The surface this binder covers centers on one loop of the target, Cys82 to Arg87, with Leu84 exposed and the positive charges of Lys83 and Arg87 on either side. Around it lie Glu28 and Glu31, the chain start at Met1, a helix carrying Gln89 and Lys90, and a second loop at Lys107 and Gly108. The target is a rhodanese domain-containing protein from Naegleria, and in rhodanese folds a loop of this kind typically forms the active site.

Target sequence: MAKLITKQELSSLLQTNPSHVVLLDVREPSEYTSSDLPAIHSSAHNIPINTLKEAFHLNDTEFKNKYGFEKPKPTDSIVCYCKLGGRAQKATDTLAELGYENVRCFKGSASEWWSN

The binder is a 94-residue helical minibinder. Its first helix lies across the site, and its C-terminal loop reaches toward Lys83 and Lys107.

Starting binder sequence: MAYLKGLSKKEREREIRRRRDLIYDLVDILLAFEYELKKNPKLDHIKEYIKLVKKTIELAKKAPASELEKLAKYIARYMRKNMGDEGFSYRKYE

Here is the predicted structure of the unmutated complex.
Amino acid sequence: MAKLITKQELSSLLQTNPSHVVLLDVREPSEYTSSDLPAIHSSAHNIPINTLKEAFHLNDTEFKNKYGFEKPKPTDSIVCYCKLGGRAQKATDTLAELGYENVRCFKGSASEWWSN
Amino acid sequence: MAYLKGLSKKEREREIRRRRDLIYDLVDILLAFEYELKKNPKLDHIKEYIKLVKKTIELAKKAPASELEKLAKYIARYMRKNMGDEGFSYRKYE
Repeated sequence: MAKLITKQELSSLLQTNPSHVVLLDVREPSEYTSSDLPAIHSSAHNIPINTLKEAFHLNDTEFKNKYGFEKPKPTDSIVCYCKLGGRAQKATDTLAELGYENVRCFKGSASEWWSN
Repeated sequence: MAYLKGLSKKEREREIRRRRDLIYDLVDILLAFEYELKKNPKLDHIKEYIKLVKKTIELAKKAPASELEKLAKYIARYMRKNMGDEGFSYRKYE
């Protein structure tokens, strides 16, 4: 079952040590680039949920060439989010099945992040 | 389809984007329902809402976005009442 991270925990992590987590936005590119619900942090990398499994089967060189950042190691801390939480839950489970042991789901996702 | 008659090119393009974005929302909702059913298989009433969301996604190809948004609000309200709503963004449809 997916491990969770709250908005408060994620906000603290991103304010103090953003390089200590790989932040994955699993929305479609049109959502990721939208001004209405922007990416929750400049460190977020966009890999849509439907291509996520294929992305993580790429070798390190192919991954970096395609996505522009280093492929996470299985021990790296990863946080997945989307808009409403459903895709992020699926993403977290997908990465856990691939052997990533430190994957957390920000269930409230972009909608919670930008709400007050 | 007849509701698209009389819309300008810009209005049609806006409607298409609105419809696409709503489908993304419905997919998020669908996956959340499926996760909850997997976690708690005794929630048989969720199965009916899964069917409704799937049907709503299919209707998104041919119905005005405003009608689909009404259905999404109904679904979000049901979820809040019956599944707990903390941590979900379903409130945005209320």

Structures and outcomes alike are computed, not measured: each effect comes from comparing how favorable the modelled interface looks with and without the change. The incumbent is the best design so far, and a mutant replaces it only if it is predicted to do better.

The first mutant pairs D28E with F88Y. In the incumbent, Asp28, on helix 1, forms a salt bridge with the target's Arg87, and its side chain hydrogen-bonds to the backbone of Leu84 and Arg87. Phe88, in the C-terminal loop, packs against Lys107. If the binder takes on both substitutions, its engagement with the target is predicted to be badly impaired. The model finds no placement it trusts, so there are no new contacts to read. Glu28 keeps the charge, so its extra length may be the problem, but Tyr88 could equally be at fault.

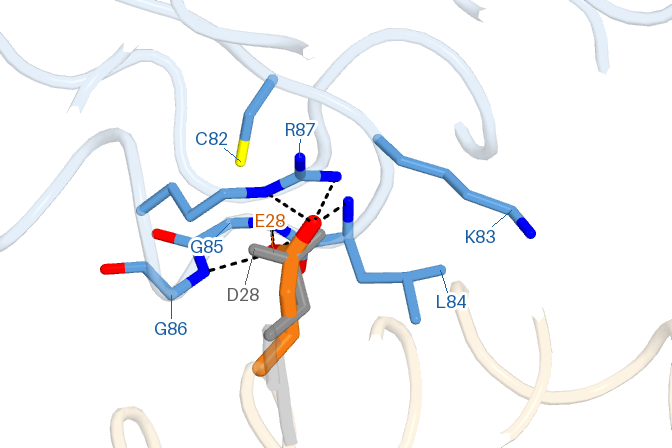
Close-up of D28E, with the old side chain gray, the new one orange and target residues, including Leu84 and Arg87, blue. The close-ups each come from a single predicted structure, whose polar contacts are dashed; the discussion ignores those that don't recur across predictions.

The second mutant joins R20M to D28N. Arg20 only grazes the target's Ser30, while Asp28 holds Arg87 as before. Against the incumbent, this mutant is predicted to be far worse, again without a reliable pose. Asn28 is close to aspartate in size but uncharged, so losing the pairing with Arg87 is a plausible cause.

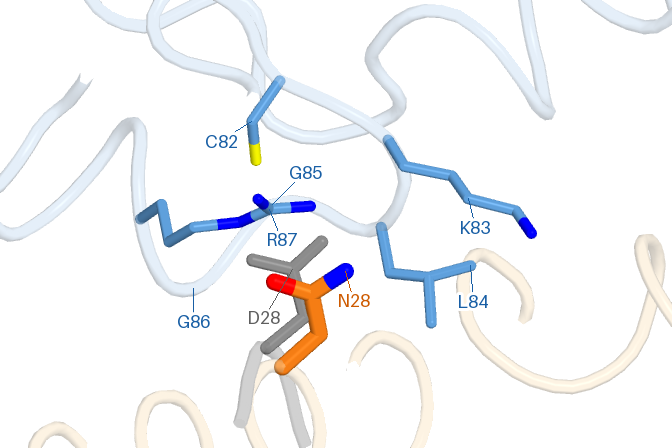
Close-up of D28N, laid onto the earlier design's pose, with target residues Leu84, Gly86 and Arg87 among those drawn.

Next come Y24R and S89D. Tyr24, on helix 1, packs against the target's Glu28 and Glu31; Ser89, in the loop, lightly touches Leu84, Gly108, Ser111 and Glu112. With both substitutions in place, the target is predicted to be engaged far worse than by the incumbent, and the pose is lost. Arg24 should suit two glutamates on charge alone, so the missing aromatic ring, or a new negative charge near Glu112, may matter more.

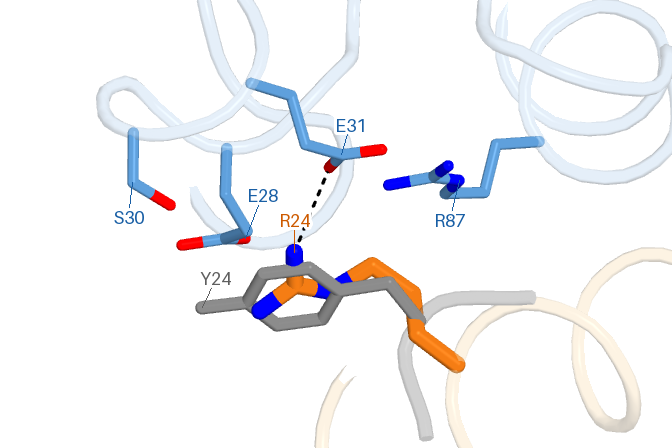
Close-up of Y24R, with target residues Glu28, Ser30, Glu31 and Arg87.

M83R and S89Y follow. Met83, on helix 3, has no lasting contact with the target, and Ser89 makes the light touches just described. Carrying both, the binder is expected to attach less firmly, though this is not a collapse. Arg83 still reaches nothing, while Tyr89 packs on Leu84 and Lys107 and hydrogen-bonds with Lys107. Those gains should help, so the contacts do not explain the loss.

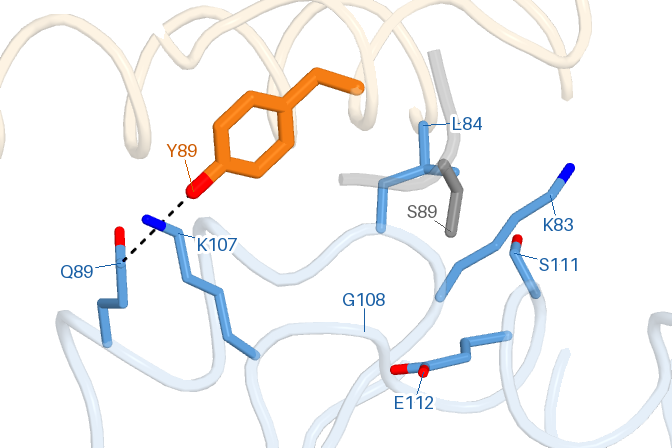
Close-up of S89Y, with target residues Leu84, Lys107, Gly108 and Glu112 among those drawn.

The next mutant combines M1P with K92M. Met1 of the binder touches nothing, whereas Lys92, near the C-terminus, packs against the target's Lys83 despite their like charges. The prediction reads: probably a better binder. Neither new residue makes a lasting contact, so the likeliest benefit is relief of the repulsion at Lys83. Both substitutions carry forward.

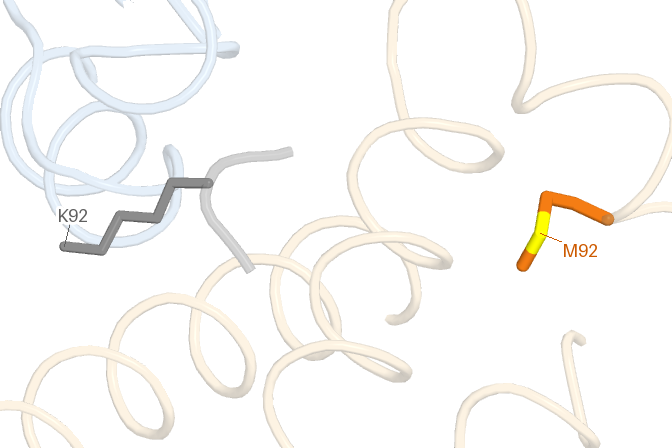
Close-up of K92M, the old binder laid onto the new pose, with no target residue close enough to be drawn.

Y35K and D85M are tried on this new incumbent. Tyr35, on helix 1, packs on the target's Met1 and Gln89, and its side chain hydrogen-bonds to the backbone of Ala2; Asp85 is free of the target. Introducing the pair is predicted to lower affinity sharply, with no dependable pose. Lysine has neither tyrosine's ring nor its hydroxyl, which may be why, but D85M clouds the reading.

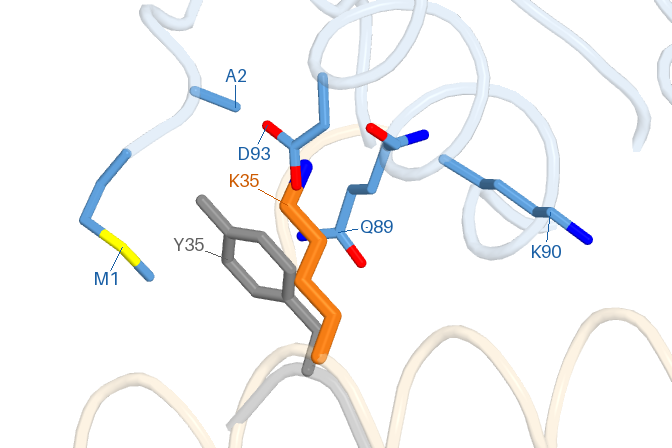
Close-up of Y35K, laid onto the earlier design's pose, with target residues Met1, Ala2 and Gln89 among those drawn.

D25N and Y35W come together next. Asp25, on helix 1, forms a salt bridge with the target's Lys83 and packs on Leu84, although it also sits near the like-charged Glu31. Tyr35 has the contacts already given. If the binder takes on both, engagement will likely be severely impaired, and the model cannot settle on a pose. Asn25 gives up the charge that pairs with Lys83, a reasonable suspect, though Trp35 may share the blame.

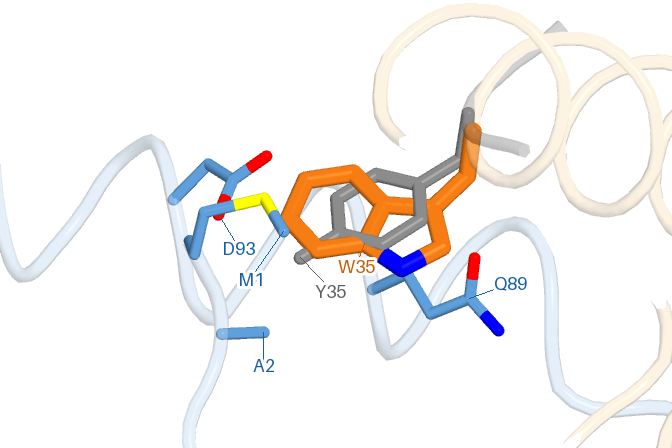
Close-up of Y35W, with target residues Met1, Ala2, Gln89 and Asp93.

D25F and G84Y revisit the same aspartate, together with a binder glycine that touches nothing. Against the incumbent, the mutant is predicted to be far worse, and its pose cannot be trusted. Phe25 could still pack on Leu84, but it cannot pair with Lys83, which may be the cost.

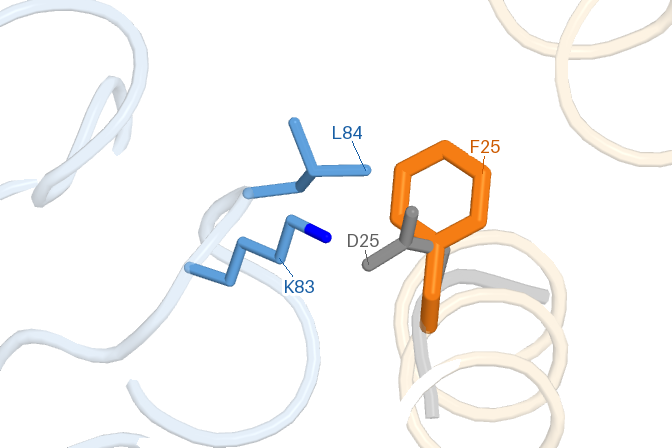
Close-up of D25F, with target residues Lys83 and Leu84.

In the next mutant, R20L removes the slight touch on Ser30, and E36D shortens a helix 1 acid that forms a salt bridge with the target's Lys107. With both in place, the target is predicted to be engaged far worse than by the incumbent. Yet Asp36 keeps its salt bridge, and as the pose shifts, Phe88 gains Glu112, Ser89 gains Leu84 and Met92 gains Ser111. Leu20 touches nothing steadily. Nothing in these contacts accounts for so large a drop.

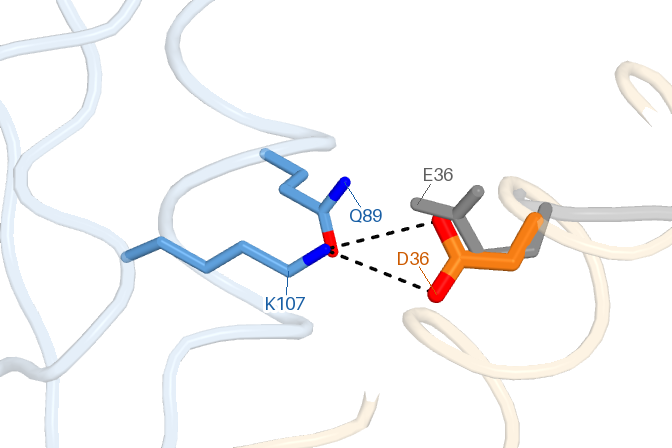
Close-up of E36D, with target residues Gln89 and Lys107.

D28E returns, now with E86Y. Asp28 has its usual hold on Arg87 and Leu84; Glu86, in the loop, has no lasting contact. Carrying both, the binder is predicted to attach less firmly. Glu28 keeps the salt bridge and hydrogen-bonds to more of the loop's backbone, and Tyr86 packs on Gly85 and Lys107. The pose shifts, however, costing Asp25 its packing on Lys83 and Tyr35 its hydrogen bond to Ala2. Those losses may outweigh the gains.

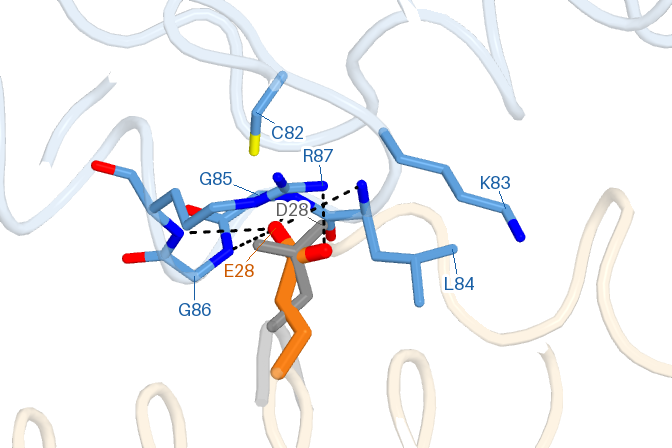
Close-up of D28E, with target residues Leu84, Gly85, Gly86 and Arg87 among those drawn.

Y35K is now tested alone, against the same Tyr35 contacts with Met1, Gln89 and Ala2. The prediction: probably a much worse binder, with no credible pose. This isolates the substitution, so lysine at this position is enough to undo the modelled interface, plausibly because the aromatic packing is gone.

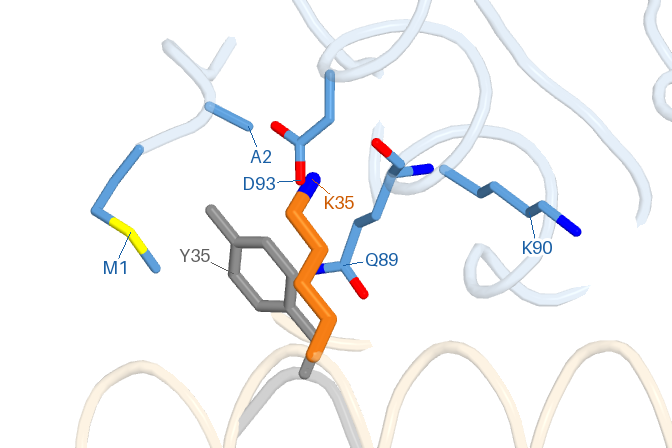
Close-up of Y35K alone, laid onto the earlier design's pose, with target residues Met1, Ala2 and Gln89 among those drawn.

I57K changes helix 2, where Ile57 does not contact the target. Introducing it is predicted to raise affinity. Lys57 makes no contact either; the only difference at the interface is that Val27 now packs on Arg87. That explains little, so the cause stays open. I57K carries forward.

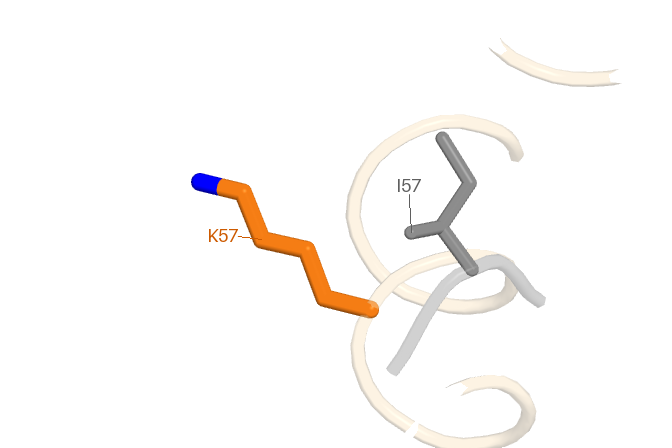
Close-up of I57K, the old binder laid onto the new pose, with no target residue close enough to be drawn.

R20Y and D28E come next, at the residue grazing Ser30 and the one gripping Arg87. If the binder takes on both, engagement is predicted to be greatly impaired. Glu28 again keeps the salt bridge and adds backbone hydrogen bonds, but Tyr20 finds no steady partner, and Tyr24 loses its packing on Glu28 and Glu31. Losing that aromatic contact may be part of the cost.

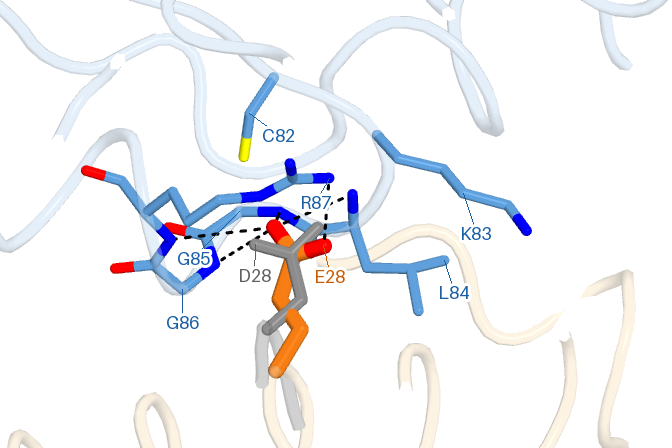
Close-up of D28E in the mutant with R20Y, with target residues Lys83, Leu84, Gly86 and Arg87 among those drawn.

E86I is paired with M92L. In the current incumbent, Glu86 forms a salt bridge with Lys107, and Met92 packs on Leu84. Against that incumbent, the mutant is predicted to be better. Ile86 hydrogen-bonds to Lys107 through its own backbone, Leu92 lightly touches Leu84 and Ser111, and Asp28 adds packing on Gly86. Glu36 also loses its salt bridge with Lys107, so charge pairing there seems dispensable. Both substitutions carry forward.

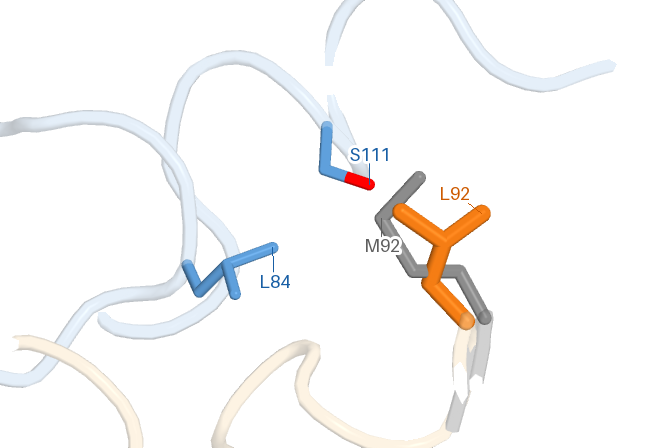
Close-up of M92L, with target residues Leu84 and Ser111.

D25S and S89H follow. Asp25 still pairs with Lys83; Ser89 now shares a backbone-to-backbone hydrogen bond with Leu84, and its side chain hydrogen-bonds to the backbone of Gly108. With both in place, the target is predicted to be engaged worse than by the incumbent. Ser25 keeps a hydrogen bond with Lys83 but not the salt bridge, while His89 leaves Leu84 and Gly108 to pack on Ser111, Glu112 and Ser115. The missing charge at position 25 is one likely cause.

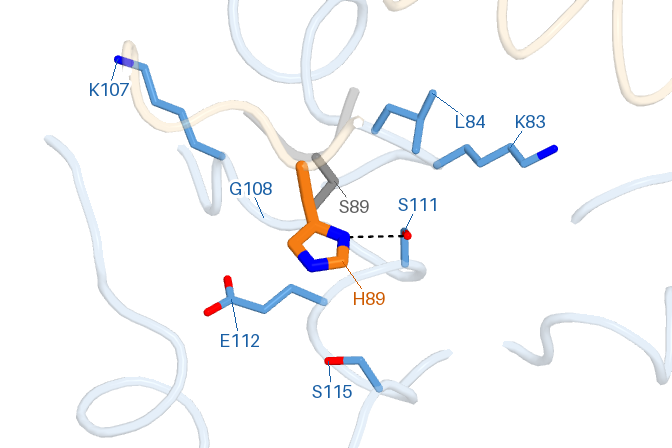
Close-up of S89H, with target residues Leu84, Gly108, Ser111, Glu112 and Ser115 among those drawn.

D28H stands alone, replacing the aspartate that holds Arg87. Carrying it, the binder is predicted to attach far less firmly, and the pose dissolves. Histidine lacks the negative charge that Arg87 pairs with, which fits the outcome.

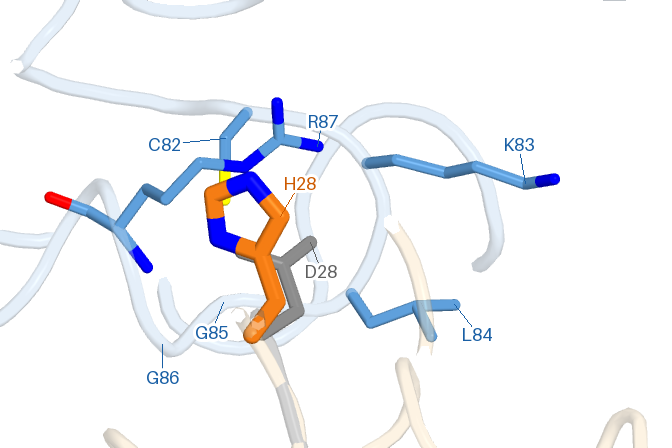
Close-up of D28H, laid onto the earlier design's pose, with target residues Leu84, Gly86 and Arg87 among those drawn.

The last mutant joins V27Q to I86D. Val27 packs on Arg87, and Ile86 has its backbone hydrogen bond to Lys107. The prediction: probably a worse binder. Gln27 still packs on Arg87, but Asp86 makes no steady contact, and Ser89 loses its hydrogen bond to Gly108. An acid near Lys107 evidently does not guarantee a salt bridge.

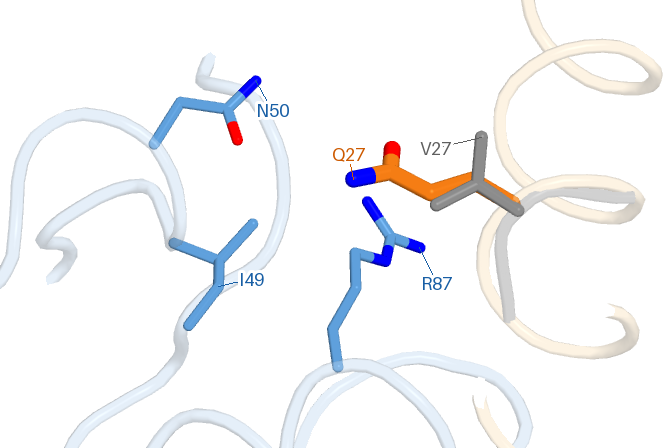
Close-up of V27Q, with target residues Ile49, Asn50 and Arg87.

The overall best is therefore the incumbent carrying M1P, I57K, E86I and K92L, predicted to be far better than the starting design.

Final binder sequence: PAYLKGLSKKEREREIRRRRDLIYDLVDILLAFEYELKKNPKLDHIKEYIKLVKKTKELAKKAPASELEKLAKYIARYMRKNMGDIGFSYRLYE

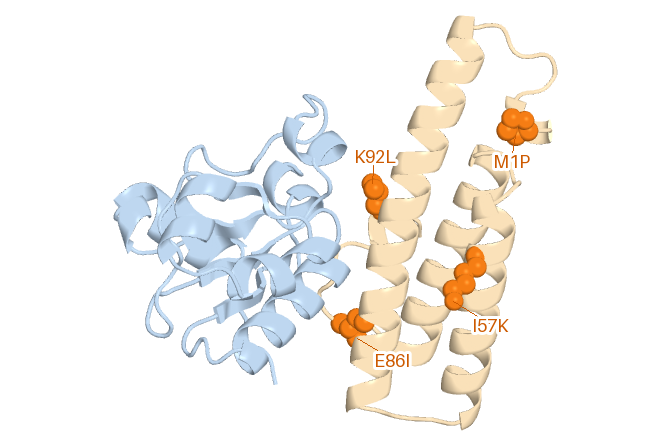
The whole final complex, target pale blue and binder pale orange, with the side chains that differ from the start shown as orange spheres.

What this target wants, as far as the predictions go, is a helix that brings acids to its basic loop. Position 28 is the clearest case: aspartate is favored opposite Arg87, and histidine fails on its own. Asparagine and glutamate also lose, but always alongside other changes, and glutamate does so even when its contacts survive. Position 25 favors aspartate for Lys83; asparagine, phenylalanine and serine all lose, each in company. Position 35 favors tyrosine against Met1 and Gln89; lysine fails alone, while tryptophan was tried only with D25N. Tyrosine at 24, against Glu28 and Glu31, looks worth keeping on thinner evidence.

In the C-terminal loop, small, polar Ser89 is favored over aspartate, tyrosine or histidine, though none was tested alone. Near Lys107, isoleucine at 86 appears to serve better than an acid, and at 92 an uncharged methionine or leucine seems preferable to a lysine facing Lys83; these too rest on paired changes. The predictions advise against giving up the acids opposite Lys83 and Arg87, placing lysine beside Lys83, or judging a design by its number of contacts, since several mutants gain contacts and still fall behind.